# Reshaping a nanobody against a bacterial Dabb family protein

The starting design is a 118-residue nanobody (VHH) that sits across a helix and a neighboring strand of its target, a bacterial Dabb family protein. All structures and outcomes here are computed predictions, with no lab measurement behind them.

Target sequence: MSTTEKKPVEHLVILRWKSTASESAKKDAEEAIASLPKQIPGIDAYVGGRQNSPEAPGRGWDFGFRMTFRDIESRDVYLTHPVHVDVKTRFIEPIMDAAVVFDFEH

Starting nanobody: EVQLVESGGGLVQAGGSLRLSCAASGSVGTFLWSRWYRQAPGKQRELVASIFYNGTTKYVDSVKGRFTISRDNAENTLYLQMNSLKPEDTAVYYCWDLIYNGVLRMYWGQGTQVTVSS

Numbering runs sequentially along each chain rather than following an antibody scheme.

The nanobody's CDR1 and CDR2 face the helical part of the site. Trp33 lies against the target's Val85 and Lys88, Phe52 against its Thr80 and Val85, and Tyr53 against its Leu79. Arg35 reaches the target's Thr89 and Glu93. In CDR3, Trp96 also meets target Glu93, while Val103 through Met106 run along the target's Met96, Ala98 and Ala99.

Each step alters the best design so far, called the reference, and is compared with it.

## Step 1: L104I/R105D

Both changes fall in CDR3. Leu104 rests against the target's Ala99, and their backbones share a hydrogen bond. Arg105 touches target Ala98 and lies near the similarly charged Arg16.

The pair is predicted to diminish binding sharply, and the reference stays. The variant has no reliable placement on the target. Isoleucine's branch near the backbone may disturb the strand pairing, or aspartate may be repelled by the target's nearby Asp97, but the two effects cannot be separated.

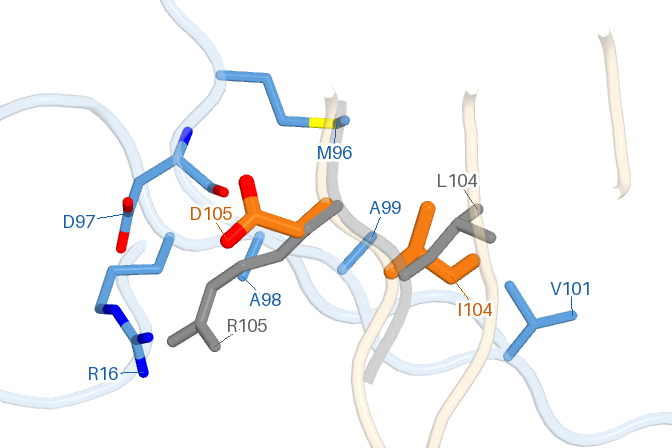
L104I/R105D laid onto the earlier pose near target Arg16, Asp97, Ala98 and Ala99, with old side chains gray, new ones orange and target residues blue. Each close-up shows one of several predicted models, with close polar atoms joined by dashes; some don't hold up in repeat predictions, and the text doesn't count them.

## Step 2: R35S

Arg35 in CDR1 forms a hydrogen bond with the target's Thr89 and a salt bridge with its Glu93. Serine is small, polar and uncharged.

Computed binding drops steeply, so Arg35 is kept. No dependable complex emerges, probably because serine has neither the reach nor the charge to pair with the glutamate.

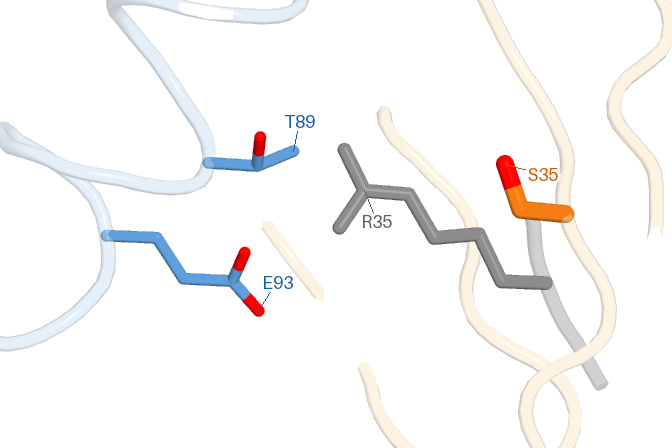
R35S with target Thr89 and Glu93.

## Step 3: R35I

The same arginine, partner to the target's Thr89 and Glu93, now becomes the hydrophobic isoleucine.

This variant is a much poorer predicted binder and is set aside. Its position on the target is uncertain. Nonpolar bulk seems no more able than serine to stand in for a charged, hydrogen-bonding group.

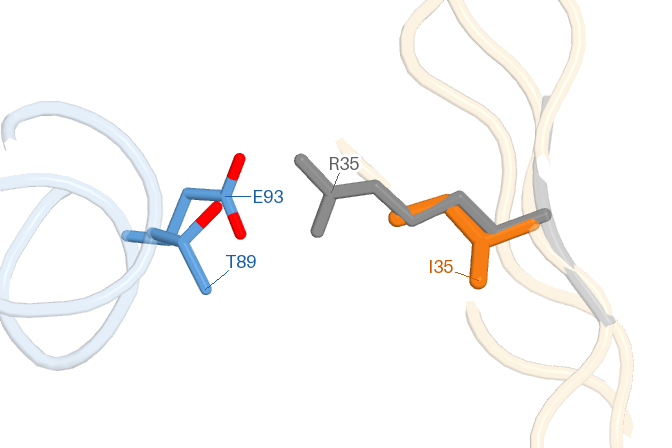
R35I laid onto the earlier pose, with target Thr89 and Glu93.

## Step 4: M106G

Met106 in CDR3 lies against the target's Glu93 and Met96. Glycine removes its side chain entirely.

The predicted effect is strongly negative, and methionine stays. The model cannot settle on a binding arrangement. Glycine likely leaves a gap at the interface and may also loosen the CDR3 backbone.

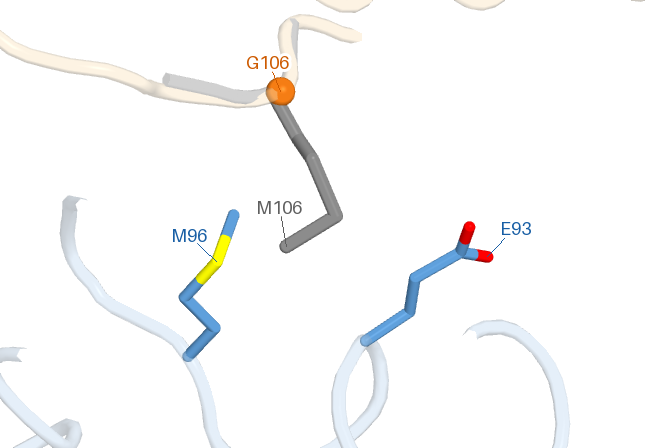
M106G laid onto the earlier pose, with target Glu93 and Met96.

## Step 5: N54T/M106R

Asn54 in CDR2, which only grazes the target's Thr80, becomes threonine. Met106 trades its neutral contact with target Glu93 and Met96 for a positively charged side chain.

The variant is predicted to bind far more weakly and is dropped. No trustworthy pose is found. Arginine might seem a natural partner for the glutamate, but its charge may be hard to accommodate beside Met96. The threonine could also be responsible.

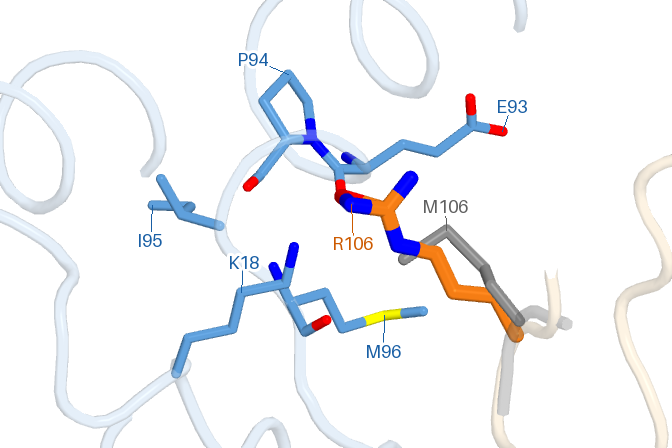
M106R with target Glu93, Pro94, Ile95 and Met96.

## Step 6: W33Y/V103S

Trp33 in CDR1 covers the target's Val85 and Lys88, and Val103 in CDR3 nestles against its Trp61 and Ala98. Both replacements are smaller and more polar.

Together they are predicted to diminish binding greatly, leaving the reference unchanged. The complex is no longer well defined. Losing nonpolar surface at two separate parts of the site is a plausible cause, though either change might account for it.

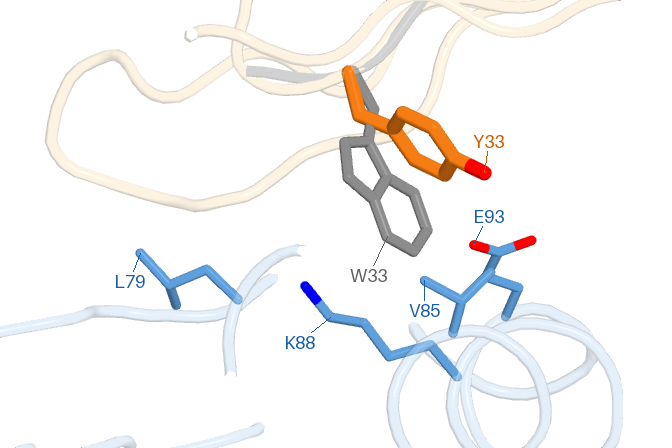
W33Y laid onto the earlier pose, with target Leu79, Val85, Lys88 and Glu93.

## Step 7: N101G

The nanobody's Asn101, in CDR3, makes no lasting contact with the target. It becomes glycine.

Computed binding goes up, and this design becomes the reference. Gly101 has no consistent partner either, so contacts do not explain the gain. Glycine accepts backbone angles that most residues resist, which may help the loop turn.

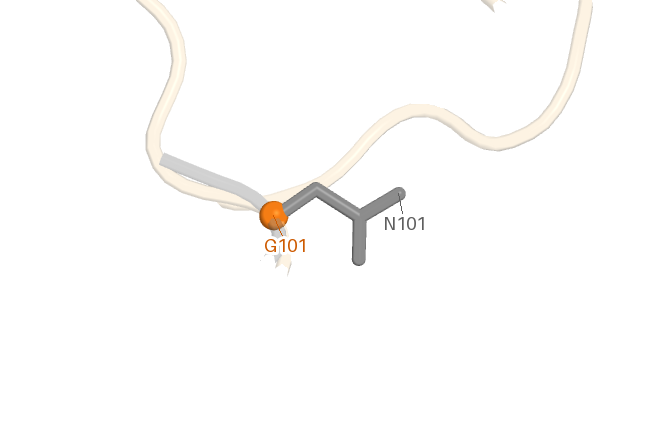
N101G, with no target residue close enough to be drawn.

## Step 8: N54L/M106K

Asn54, at the fringe of the target's Thr80, becomes leucine. Met106, against target Glu93 and Met96, becomes lysine.

The result is a far poorer predicted binder, and neither change is kept. Its docking is unresolved. The echo of step 5 suggests that position 106 dislikes positive charge, but both variants also replace Asn54, so the cause remains open.

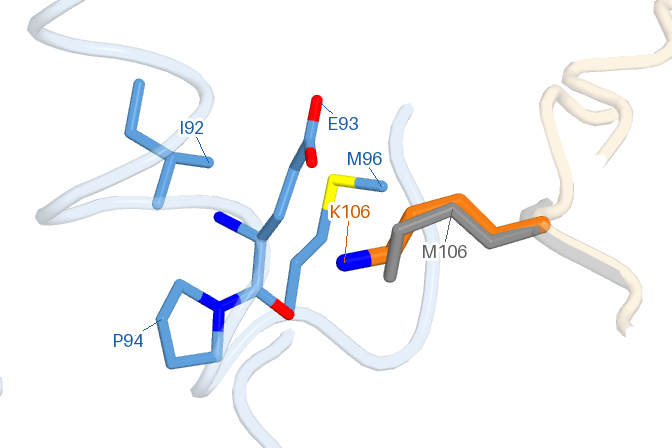
M106K laid onto the earlier pose, with target Ile92, Glu93, Pro94 and Met96.

## Step 9: L98F/Y100I

In CDR3, Leu98 brushes the target's Lys88 and Met96, while Tyr100 forms a hydrogen bond to the backbone of target Val101. The changes put an aromatic ring at the first position and remove one from the second.

Computed binding falls heavily, so the reference holds. There is no credible pose to inspect. Isoleucine's side chain cannot form a hydrogen bond, and phenylalanine may crowd its neighbors. Either could contribute.

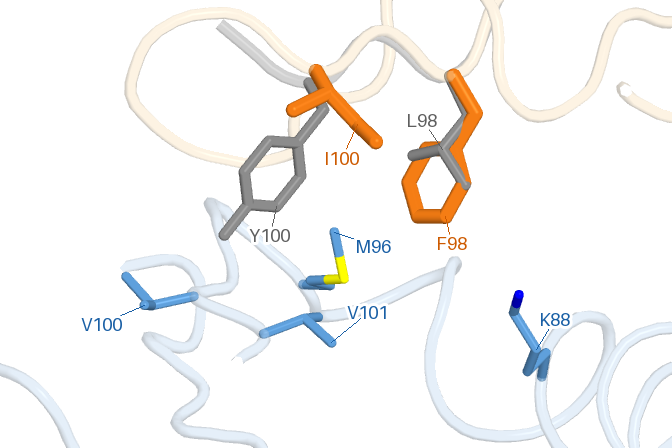
L98F/Y100I with target Lys88, Met96, Val100 and Val101.

## Step 10: L98E

Leu98 now changes alone, with glutamate replacing its light contact with the target's Lys88 and Met96.

This change is predicted to boost binding greatly and joins N101G in the reference. Glu98 forms a salt bridge with target Lys88. Two like-charge pairs also appear: Glu98 lies near the target's Glu93, and the nanobody's Arg35 near Lys88. Each molecule thus brings one positive and one negative group to the cluster, and the attractions apparently outweigh the repulsions.

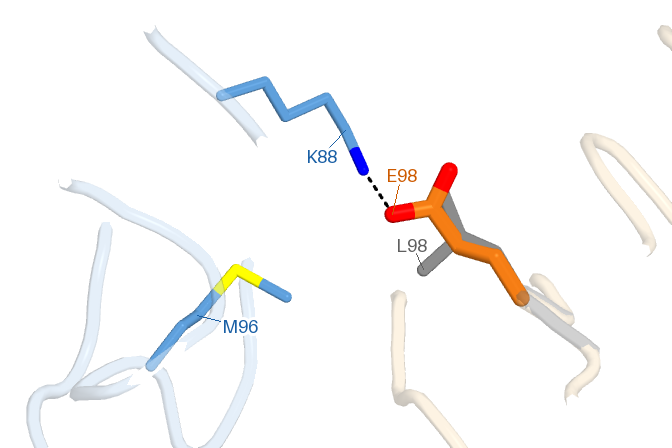
L98E with target Lys88 and Met96.

## Step 11: M106Q

Met106, still against the target's Glu93 and Met96, becomes glutamine, which is similar in length and polar but uncharged.

Predicted binding is essentially unchanged, and the reference keeps methionine. Gln106 touches the same two target residues. Elsewhere, Leu104 picks up target Met96 and Trp33 loses target Lys88. Taken with the glycine, arginine and lysine variants, this suggests that a long, neutral side chain matters more than methionine itself.

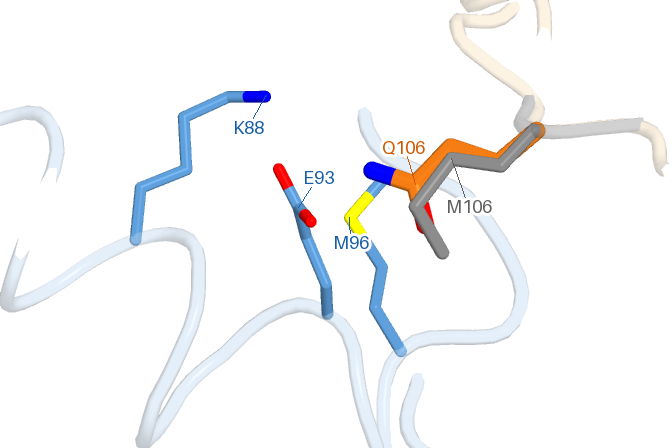
M106Q with target Lys88, Glu93 and Met96.

## Step 12: F52A

Phe52 in CDR2 leans on the target's Thr80 and Val85. Alanine cuts its side chain back to a methyl group.

Computed binding stays about level, so the change is not adopted. Ala52 only skims Thr80, while the nanobody's Trp33 gains contact with that threonine and gives up target Lys88. The tryptophan may be compensating for the missing ring.

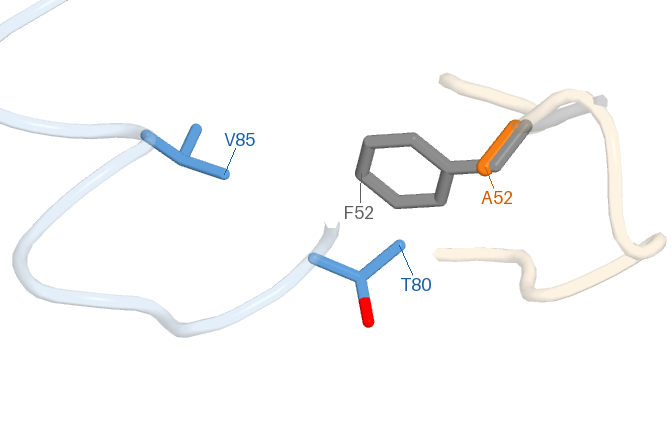
F52A with target Thr80 and Val85.

## Step 13: L104P

Leu104 meets the target's Ala99 through both side-chain contact and a hydrogen bond between backbones. Here it becomes proline.

The nanobody is predicted to bind much more weakly, and leucine remains. No convincing complex is modelled. Proline lacks an amide hydrogen and restricts the backbone, so it probably disrupts pairing with the target strand.

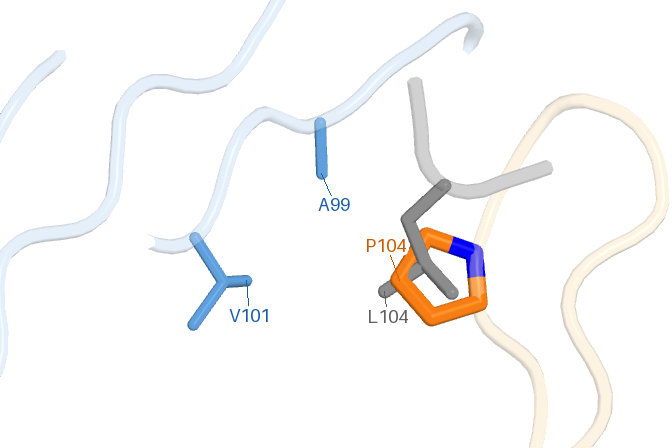
L104P with target Ala99 and Val101.

## Step 14: R35K

In the current reference, Arg35 forms its salt bridge with the target's Glu93 and sits close to its Lys88. Lysine carries the same charge on a slightly shorter side chain.

The predicted effect is negative, and arginine is retained. Lys35 keeps the salt bridge, and both like-charge pairs from step 10 disappear, so the contacts do not readily explain the loss. Charge seems to preserve the pose, which serine and isoleucine did not, while arginine's broad guanidinium group may fit the site better.

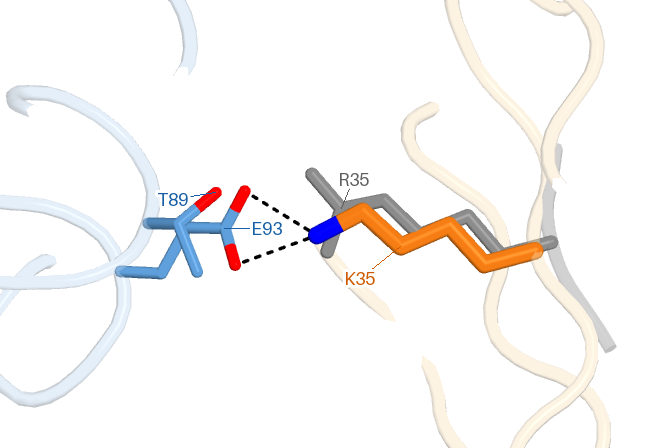
R35K with target Thr89 and Glu93.

## Step 15: L32P/T56V

Neither Leu32 in CDR1 nor Thr56 in CDR2 touches the target consistently. They become proline and valine, respectively.

The variant is a better predicted binder and takes over as the reference. The new residues also make no regular contact, but the adjacent Trp33 exchanges target Lys88 for Thr80. That shift also occurs in step 12 without benefit, so it is not a sufficient explanation. An effect on loop shape is possible, and neither change can be credited alone.

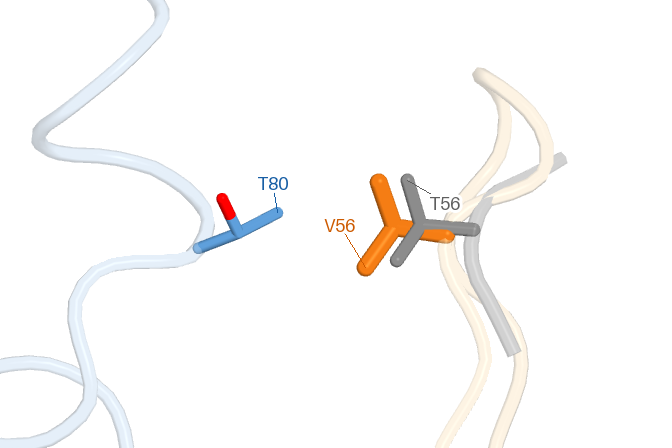
T56V with target Thr80.

## Step 16: R35K/L104V

Lysine again replaces Arg35, the partner of the target's Glu93. Leu104, paired with target Ala99, also shortens to valine.

Computed binding goes down a long way, and the pair is discarded. Lys35 keeps the salt bridge, and Val104 keeps both interactions with Ala99. Along the target helix, Trp33 moves from Thr80 to Lys88, Phe52 moves from Leu79 to Val85, and Tyr53 meets Leu79.

The loss exceeds that of R35K alone, hinting that valine, branched near the backbone like the isoleucine of step 1, adds a cost. The references differ, however, so this is tentative.

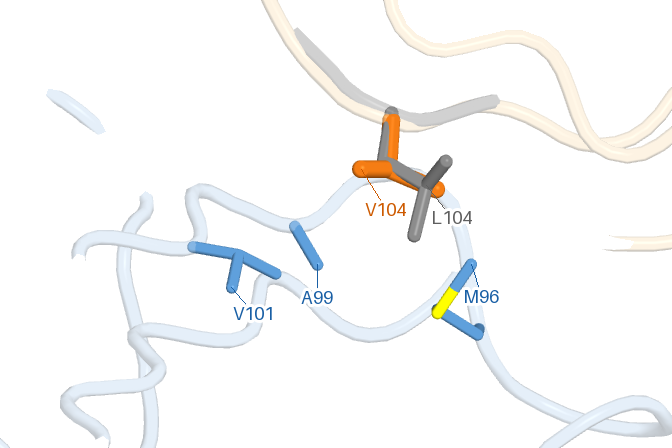
L104V with target Met96, Ala99 and Val101.

## Step 17: R105Y

In this reference, Arg105 forms a salt bridge with the target's Asp97, touches its Ala98 and remains near its Arg16. Tyrosine offers an uncharged ring instead.

The change is predicted to diminish binding and is not carried forward. Tyr105 retains only the Ala98 contact, the nanobody's Val103 loses that alanine, and the helix contacts shift as in step 16. The salt bridge appears to be worth more than relief from Arg16, which also fits the result with aspartate in step 1.

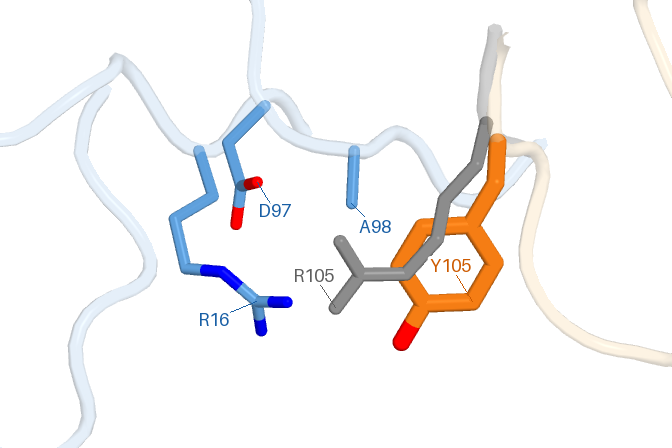
R105Y with target Arg16, Asp97 and Ala98.

## Step 18: Y100S

Tyr100 now lies against the target's Val101 as well as forming a hydrogen bond to its backbone. Serine offers a hydroxyl on a much shorter side chain.

This design is predicted to bind more weakly, so tyrosine stays. Ser100 makes no persistent target contact. The helix contacts rearrange too, with the nanobody's Tyr53 gaining a hydrogen bond to target Asp76, evidently without making up the loss. As step 9 hints, the position seems to need a long side chain with a polar tip.

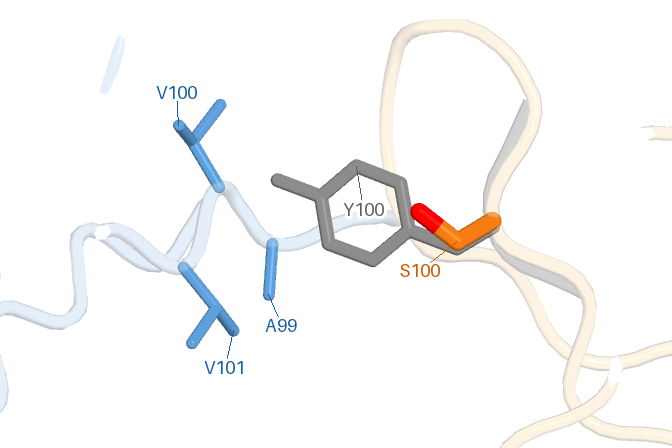
Y100S with target Ala99, Val100 and Val101.

## The final design

The best design overall is the reference from step 15, carrying L32P/T56V/L98E/N101G. It is predicted to bind far more tightly than the starting nanobody, and its interface is modelled with confidence. Of the four new residues, only Glu98 consistently touches the target.

Final nanobody: EVQLVESGGGLVQAGGSLRLSCAASGSVGTFPWSRWYRQAPGKQRELVASIFYNGVTKYVDSVKGRFTISRDNAENTLYLQMNSLKPEDTAVYYCWDEIYGGVLRMYWGQGTQVTVSS

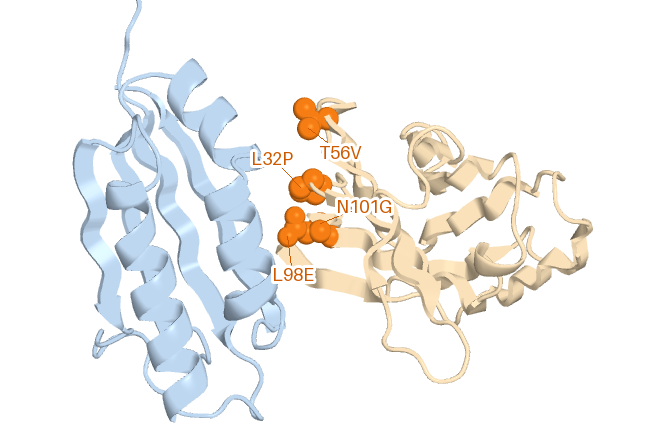
The whole final complex, with the target pale blue, the nanobody pale orange and the side chains that differ from the start as orange spheres.

## What this target wants

The predictions favor complementary charges at the helix: arginine at nanobody position 35 for the target's Glu93, and glutamate at 98 for its Lys88. Uncharged residues at 35 fare very badly, and even lysine falls short.

Along the target strand, they favor Leu104 paired with the backbone of Ala99, Arg105 bridging to Asp97, and Tyr100 reaching Val101. Position 106 suits a long, neutral side chain, methionine or glutamine, against target Glu93 and Met96.

The final model also places Trp33 against target Thr80 and Val85, Trp96 against Glu93, and Val103 against Trp61 and Ala98, though none of these is tested alone. Phe52 appears dispensable. Away from direct contact, Gly101 and the Pro32/Val56 pair are favored.

The predictions argue against proline at 104, glycine at 106, serine at 100 and tyrosine at 105. Valine or isoleucine at 104 and positive charge at 106 also look risky, although that evidence comes only from paired changes.